The target was a tail protein from a viral metagenome, possibly a single domain of it.

Target sequence: MKNIFSMDGVPGTTFTMTSTNASQALTAASLLSANGNRAIAALITCETNDVKFVFGTTPVSSGLGHVLGIGASIMINNSAGLKSFRFISSTADAHGVLQITPFFEPGR

Starting antibody Fv, with its heavy chain (HC) and light chain (LC) each numbered sequentially: VH: EVQLVESGGGLVQPGGSLRLSCAASGYTDPNPIMHWVRQAPGKGLEWIGGINMVNGYKIFSPKFKGRFTISADTSKNTAYLQMNSLRAEDTAVYYCARWSNNGIDAYWGQGTLVTVSS VL: DIQMTQSPSSLSASVGDRVTITCRASSSVDSSYYHWYQQKPGKAPKLLIYSDSYLASGVPSRFSGSRSGTDFTLTISSLQPEDFATYYCQQHDSEDEPATFGQGTKVEIK

The predicted pose of the binder on its target:
């Protein structure tokens, strides 16, 4: 198991995203360092309302997707997972807020 | 609530240079990219490039790379477009814009006119 | 880079007409998002449709968007006087790729 909270990962700037009734990816520009290096992991916490998420396909409100509940966190521990992550409001018009902290390789 | 205000347009002779500014206020969108888009008279919208207002990373259309540069002053929440070696075909209204990842929140300035003429 | 080919370049229509504008992307990219903008003379573009088919805030329900593969359609079900404008499709990528606009469609009063 890869532990992103070990001495290898350096936290970047936390940013937020609000879910909508349409699927969205994580903001790619916020997952890049100043030198254009991609994040290797991210910590994601959900607030306000539940969201649904998937990897590599499209989530559906009240349908396809894992529920990330209010106060729950997930760790996505590879760049491919970050790139393929998609999320949506779990229930239409009930929008959740994701708190997202990217992690970078040291020295990059 | 969000406002983008372009400035610095005007009349310039061919071969000249001009620097445009885009001042932002009321920003709450998490997408940090400020975009520059231009529109020649009677023509369509043309994307020039963008800059990450947090970390300074730049993205350019290949067409404009080299003659145009983008910079930012994050303490003033302002982006700049430096245009060099201007030609008549660079005559256009220049917009700055921001949009969220899936496009739901899109913000545009009013545009600033650049006229390149002898 | 993705090219957006929009048609027609212009059309003439009367109030009450159904108007259809199409746009084709040169390729399909899963990280791309596709939008429709309205622009009136002397004004900045205004978002109408985001992510293929979702209405932007404050946009009347006579506007709709749809997608089939790489073909995108904007429909105005019953044209109103305020709808005479130029319409653009746009692609942008959630990655750090260039954004791309279609050439535009001018909708004129008949």
């Amino acid at each position: 198991m890869k532990n992103i909270f070990s001495m290898d990962g350096v936290p970047g700037t936390t940013f937020t995203m609000t879910s909508t009734n349409a699927s969205q990816a994580l903001t790619a520009a916020s997952l890049l360092s100043a030198n254009g290096n991609r994040a290797i992991a991210a910590l994601i916490t959900c607030e306000t309302n539940d969201v649904k998420f998937v990897f590599g396909t499209t989530p559906v409100s009240s349908g396809l997707g894992h529920v990330l509940g209010i106060g729950a966190s997930i760790m996505i521990n590879n760049s491919a997972g970050l790139k393929s992550f998609r999320f949506i409001s779990s229930t239409a018009d009930a929008h959740g807020v994701l708190q997202i902290t990217p992690f970078f390789e040291p020295g990059r | 609530e969000v406002q983008l205000v372009e400035s610095g347009g005007g009349l310039v002779q061919p071969g000249g240079s001009l620097r445009l500014s885009c001042a932002a206020s009321g920003y709450t969108d998490p997408n940090p990219i400020m975009h520059w888009v231009r529109q020649a008279p009677g023509k369509g919208l043309e994307w020039i490039g963008g800059i990450n207002m947090v970390n300074g990373y730049k993205i350019f259309s290949p067409k404009f790379k080299g003659r145009f540069t983008i910079s930012a002053d994050t303490s003033k929440n302002t982006a700049y477009l430096q245009m060099n070696s201007l030609r008549a075909e660079d005559t256009a209204v220049y917009y700055c814009a921001r949009w969220s990842n899936n496009g739901i929140d899109a913000y545009w300035g009013q545009g600033t006119l650049v006229t390149v003429s002898s | 880079d993705i090219q957006m080919t929009q048609s027609p370049s212009s059309l003439s229509a009367s109030v009450g007409d159904r108007v259809t504008i199409t746009c084709r992307a040169s390729s399909s990219v899963d990280s791309s998002y596709y939008h429709w903008y309205q622009q009136k003379p002397g004004k900045a573009p205004k978002l109408l449709i985001y992510s293929d088919s979702y209405l932007a805030s404050g946009v009347p329900s006579r506007f709709s968007g749809s997608r089939s593969g790489t073909d995108f359609t904007l429909t105005i079900s019953s044209l109103q006087p305020e709808d005479f404008a130029t319409y653009y499709c746009q692609q942008h990528d959630s990655e750090d790729e260039p954004a791309t606009f279609g050439q535009g469609t001018k909708v004129e009063i008949k």

All structures and changes in binding described here were computed, not measured.

The first mutant carried LC D96F, which was predicted to be neutral for binding. LC Asp96 in CDR-L3 had only grazed target Arg38, and the phenylalanine only grazed target Ala28. Neither side chain appeared to engage the target enough to matter, and the starting design remained the baseline.

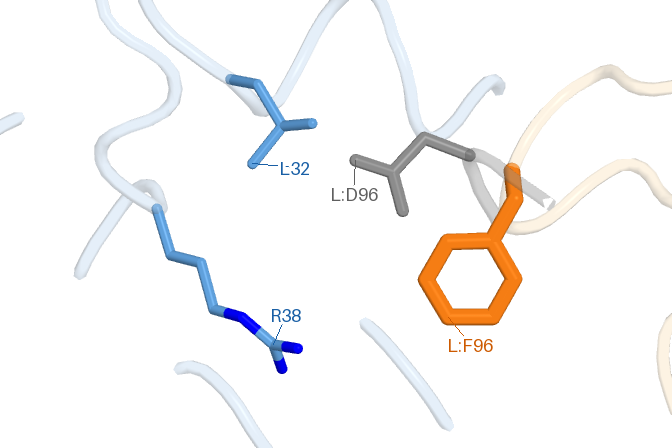
LC D96F near target Leu32 and Arg38, with the old side chain in gray, the new one in orange and target residues in blue. Dashes in these pictures mark polar contacts in a single prediction; a bond that most other predictions lack is treated as absent in the text.

Against the target, the HC D29H mutant was predicted to perform better than the baseline. HC Asp29 in CDR-H1 had made no stable contact, whereas the histidine packed against target Val97, plausibly because a flat, mostly neutral ring suits a hydrophobic neighbor better than a carboxylate does. HC Asn31, Pro32 and Ile33 lost their packing, but CDR-H2 gained contacts with target Thr13, Ala29 and Ser30. This mutant became the baseline.

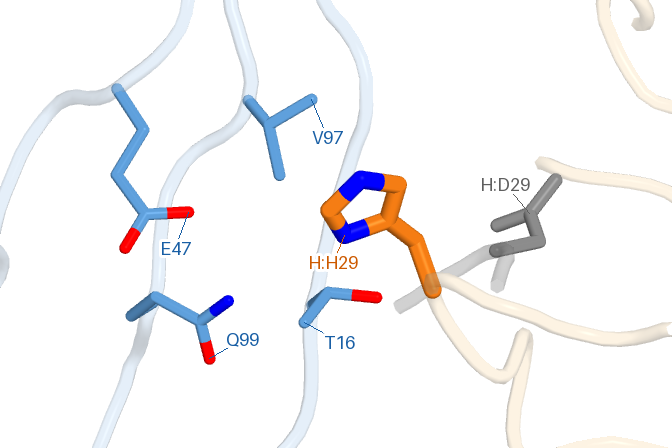
HC D29H with target Thr16, Glu47, Val97 and Gln99, the old binder superposed on the new pose.

For LC Y54G, the prediction was greatly weakened binding. LC Tyr54 in CDR-L2 had rested against target Asn21 and Ala22, and with glycine there the complex could not be modelled reliably. Removing the side chain probably took away an important support on this target loop, and the replacement was dropped.

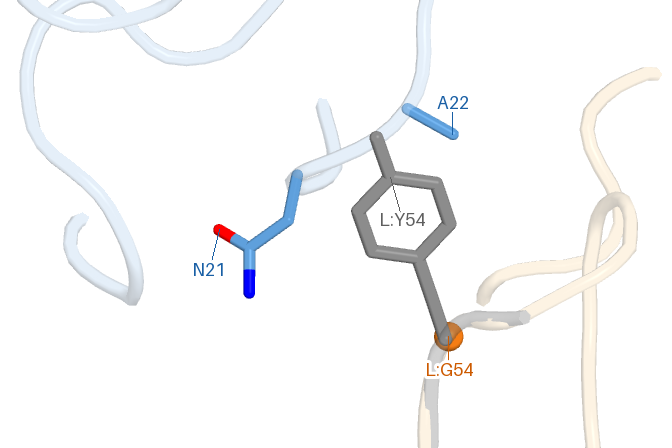
LC Y54G with target Asn21 and Ala22, the mutant superposed on the baseline pose.

LC Y54S was predicted to be highly unfavorable for binding and was also dropped. Again, no dependable binding arrangement emerged. Serine retains a hydroxyl but lacks the reach and surface of tyrosine, so the ring was probably what target Asn21 and Ala22 needed.

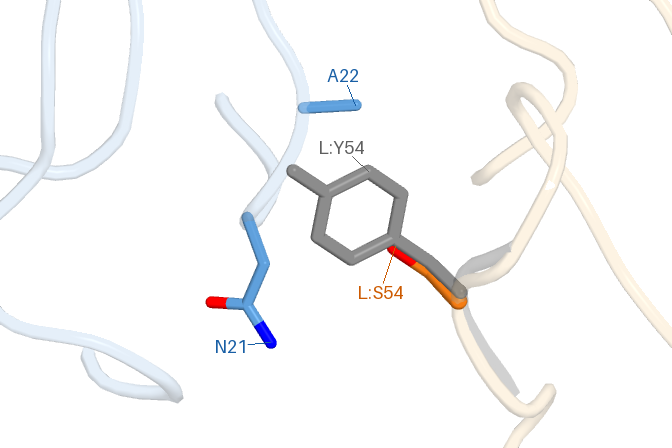
LC Y54S with target Asn21 and Ala22, the mutant superposed on the baseline pose.

The HC N52H mutant performed on a par with the baseline in the prediction. HC Asn52 in CDR-H2 had hydrogen-bonded to target Ser30 and the backbone of target Ala29. Histidine kept the Ser30 bond and packed against both residues, but the backbone bond disappeared, as did packing between HC Ile104 and target His95. Gains and losses seemed to cancel, and the baseline stayed.

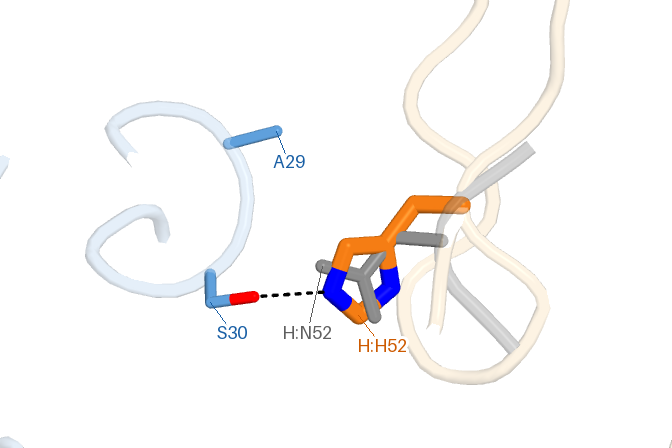
HC N52H beside target Ala29 and Ser30.

With LC Y50E, predicted binding fell far below the baseline. LC Tyr50, a framework residue, had lain against target Thr20 and Ala22, and the mutant could not be placed on the target with confidence. A flexible, charged glutamate was presumably a poor substitute for a ring covering these small, uncharged residues, and it was not kept.

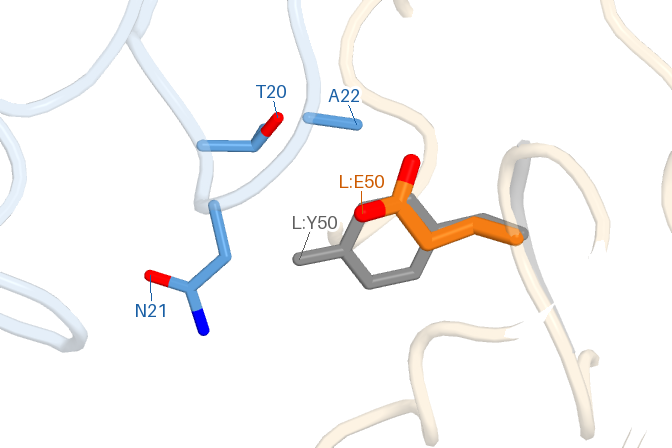
LC Y50E with target Thr20, Asn21 and Ala22, the mutant superposed on the baseline pose.

HC N52G was computed to be strongly unfavorable for binding and was discarded. Glycine could not reproduce the side-chain hydrogen bonding of HC Asn52 at target Ala29 and Ser30, and the modelled pose became uncertain. Since histidine had been tolerated, the position seemed to need a side chain able to reach this short helix and bond to it.

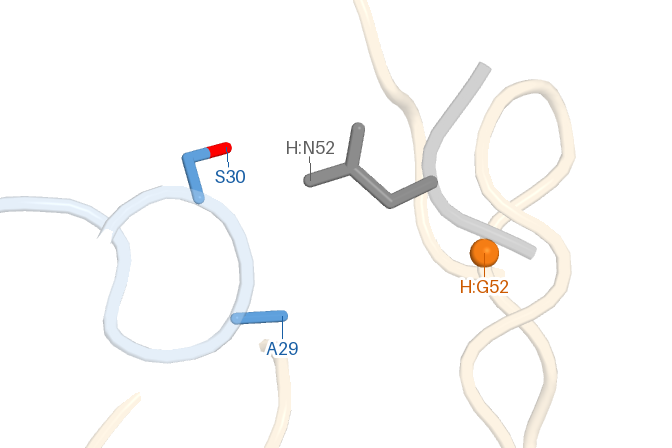
HC N52G beside target Ala29 and Ser30.

The LC Y50N mutant was predicted to perform far worse than the baseline, which stayed in place. Like glutamate, asparagine gave no trustworthy model of the complex. Because it is uncharged, the likelier common cause was loss of the aromatic surface against target Thr20 and Ala22.

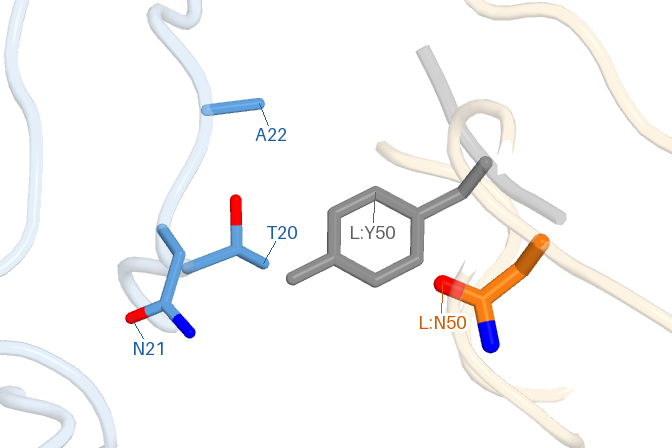
LC Y50N near target Thr20, Asn21 and Ala22.

For LC P98I, the prediction was improved binding. Neither proline nor isoleucine at this CDR-L3 position touched the target consistently, so the contacts did not explain the gain. Proline restricts the backbone, and replacing it may have let the loop settle differently. The replacement joined HC D29H in the baseline.

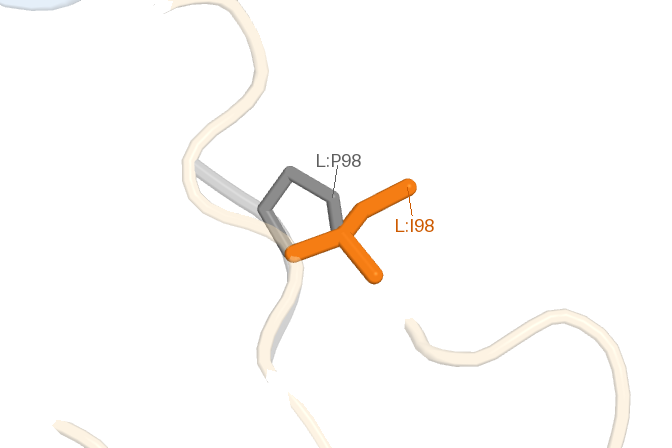
LC P98I, with no target residue close enough to be drawn.

HC P30G was predicted to be unfavorable for binding. HC Pro30 in CDR-H1 had only brushed target Thr16. Glycine formed a backbone-to-backbone hydrogen bond with that residue, and LC Tyr33 gained a bond to the backbone of target Ser23. The new bonds did not account for the decline, which may have reflected the cost of ordering a more flexible loop. Proline was retained.

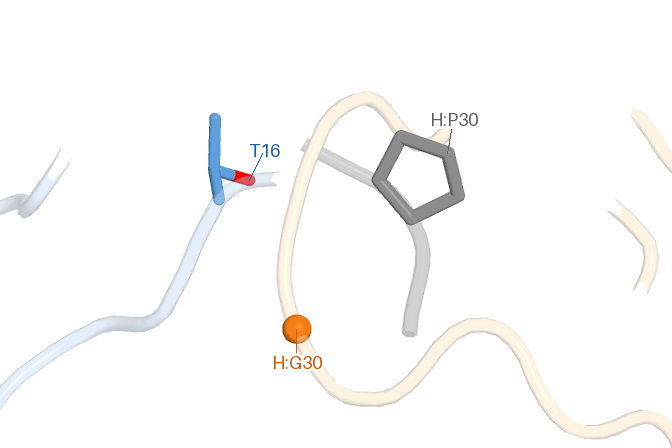
HC P30G with target Thr16, the old binder superposed on the new pose.

The mutant combining LC E95D and LC E97G was expected to perform worse than the baseline. In CDR-L3, LC Glu95 had packed against target Lys83 and LC Glu97 against target Ala29. The shorter aspartate only skimmed target Ala28 and Lys83, the glycine made no lasting contact, and HC Asn102 lost its packing on target Thr20. Either replacement could have been responsible, and neither was kept.

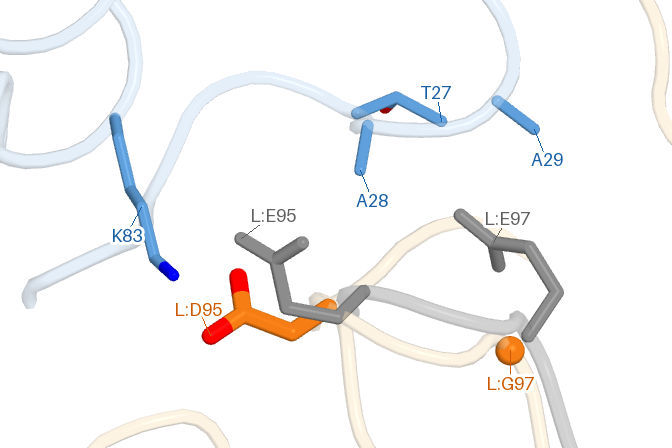
LC E95D and LC E97G with target Thr27, Ala28, Ala29 and Lys83.

With HC H29Q, predicted binding weakened relative to the baseline. Glutamine did not maintain the histidine's contact with target Val97, and HC Tyr57 lost its packing on target Ala29. A flexible amide apparently could not stand in for the ring, so histidine stayed.

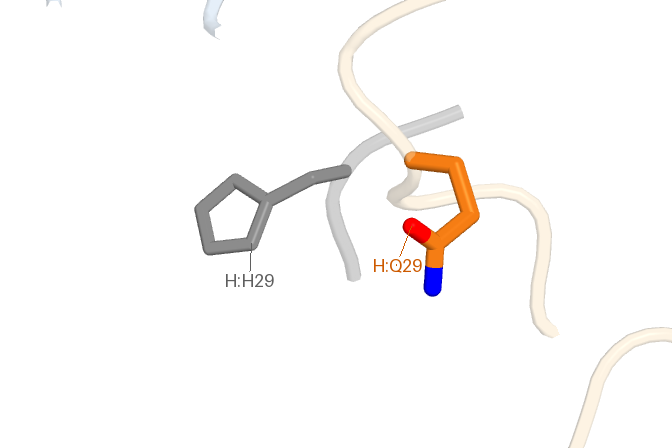
HC H29Q, with the old binder superposed on the new pose and no target residue close enough to be drawn.

HC H29T was predicted to be very unfavorable for binding and was set aside. Threonine also failed to hold target Val97, and LC Tyr50 lost contact with target Ala22, although LC Tyr33 gained a bond to the backbone of target Ser23. Of the four residues tried here, only histidine packed steadily on the target, suggesting that its size and shape mattered.

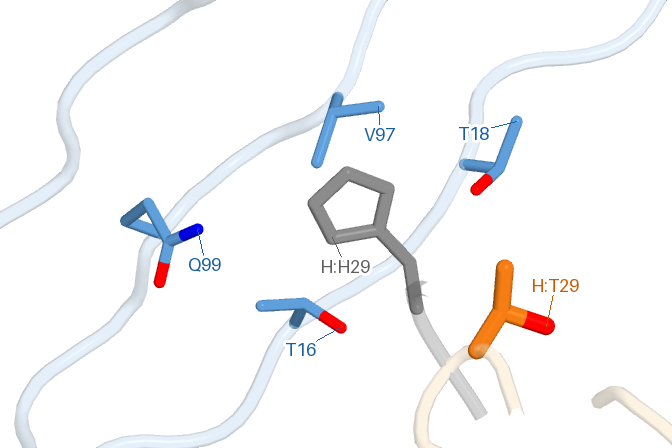
HC H29T near target Thr16, Thr18, Val97 and Gln99.

Against the target, the LC Y33L mutant was predicted to perform far better than the baseline. LC Tyr33 in CDR-L1 had packed on target Gln24 and hydrogen-bonded to the backbone of target Ala25. Leucine kept the packing without the bond, and the antibody shifted on the target.

In the new pose, HC Asn101 packed on target Met17 and bonded to target Gln24, while the LC Asp30 backbone bonded to target Ser23. Hydrogen bonds were lost from HC Asn52 to target Ser30, from HC Asn101 to the target Ala25 backbone and from HC Asn102 to target Thr20. The smaller side chain probably allowed a better overall fit, and this mutant became the baseline.

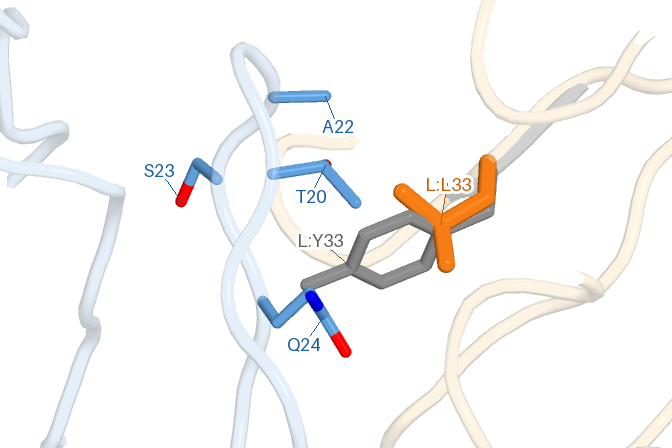
LC Y33L with target Thr20, Ala22, Ser23 and Gln24, the old binder superposed on the new pose.

For HC N52H together with LC S53F, the prediction was improved binding. HC Asn52 had by then been making only glancing contact with target Ala29 and Ser30, whereas histidine packed on the former and hydrogen-bonded to the latter. In CDR-L2, phenylalanine turned the faint contact of LC Ser53 with target Asn21 into packing, though LC Tyr54 lost contact with target Thr20. HC N52H alone had been neutral, but before the pose shifted, so the gain could not be assigned to either replacement. Both entered the baseline.

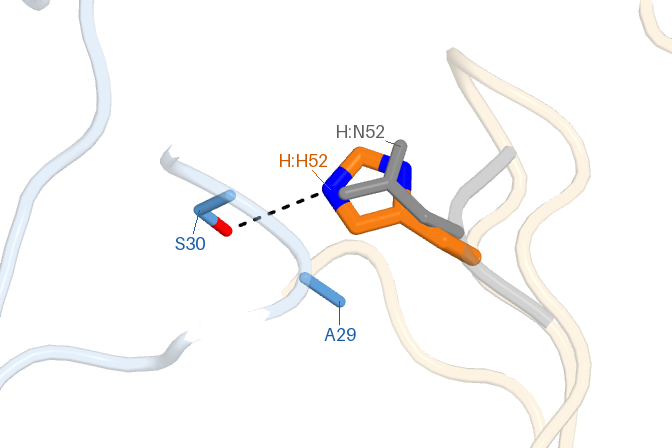
HC N52H beside target Ala29 and Ser30.

LC S51A was computed to be unfavorable for binding. LC Ser51 in CDR-L2 had both packed against target Thr20 and hydrogen-bonded to it, and alanine kept only the packing. In CDR-H3, the bond to the target Thr18 backbone passed from HC Asn101 to HC Asn102, and HC Asn101 bonded to target Thr27. This rearrangement apparently did not make up for the missing hydroxyl, so serine stayed.

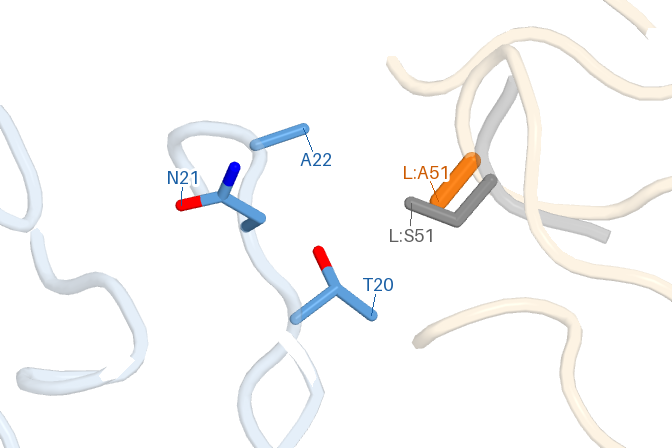
LC S51A with target Thr20, Asn21 and Ala22.

The LC E95D mutant was predicted to perform far worse than the baseline. LC Glu95 had formed salt bridges with target Lys83 and Arg86, packed on target Ala25 and made a backbone-to-backbone bond with target Ala28. Aspartate kept only the Lys83 bridge, and CDR-H3 lost contacts with target Thr18 and Gln24. The charge was the same, so the side chain was probably too short by its one missing methylene. Glutamate was retained.

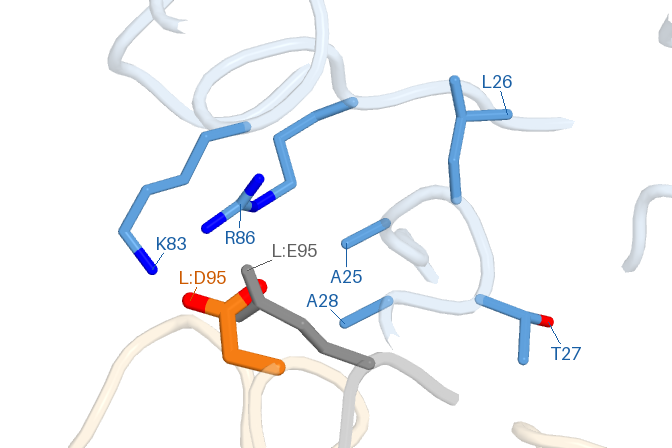
LC E95D with target Ala25, Thr27, Ala28, Lys83 and Arg86.

With LC D30E and LC F53G together, predicted binding weakened. Like LC Asp30, the glutamate bonded to target Ser23 and Thr58 and formed a salt bridge with target Arg86, but it no longer packed on Arg86 or used its backbone for the Ser23 bond. Glycine gave up the phenylalanine's packing on target Asn21. Either change could have contributed, and the baseline stood.

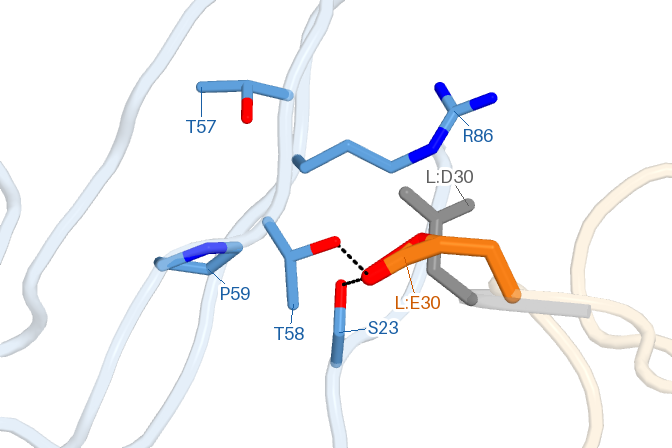
LC D30E with target Ser23, Thr58 and Arg86.

The best design carried HC D29H and N52H with LC Y33L, S53F and P98I. It was predicted to bind far better than the starting antibody, through a confidently modelled interface.

Its sequence was: VH: EVQLVESGGGLVQPGGSLRLSCAASGYTHPNPIMHWVRQAPGKGLEWIGGIHMVNGYKIFSPKFKGRFTISADTSKNTAYLQMNSLRAEDTAVYYCARWSNNGIDAYWGQGTLVTVSS VL: DIQMTQSPSSLSASVGDRVTITCRASSSVDSSLYHWYQQKPGKAPKLLIYSDFYLASGVPSRFSGSRSGTDFTLTISSLQPEDFATYYCQQHDSEDEIATFGQGTKVEIK

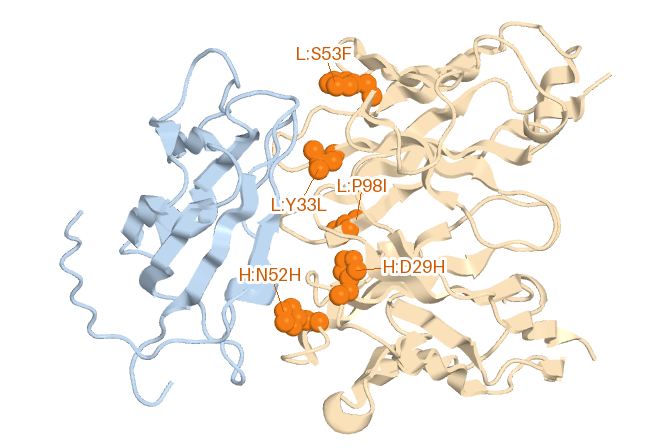
The whole final complex, with the target in pale blue, the binder in pale orange and side chains that differ from the start as orange spheres.

Overall, the predictions favored a binder that covered the target from Met17 to Ala25 with rings and small hydrogen-bonding side chains. Tyrosine was preferred at LC 50 and LC 54, which ended up also contacting target His95, with LC Tyr54 reaching target Ala92 and Asp93 as well. The same stretch suited serine at LC 51 against target Thr20 and leucine over tyrosine at LC 33. Phenylalanine at LC 53 covered target Asn21, although it was never tested alone. HC Asn101 and Asn102 were not varied but bonded to this stretch's backbone.

Target Lys83 and Arg86 were best met by acidic residues, especially a full-length glutamate at LC 95, with LC Asp30 also pairing with Arg86. The helix at target Ala29 and Ser30 favored a hydrogen-bonding side chain such as histidine at HC 52, alongside HC Asn55 and Tyr57. Histidine at HC 29, proline at HC 30 and isoleucine at LC 98 were also preferred, though none was a main contact in the final model. The predictions argued against trading the LC 50 and LC 54 rings for smaller or more polar residues, putting glycine at HC 30 or HC 52, removing the LC 51 hydroxyl and shortening LC Glu95.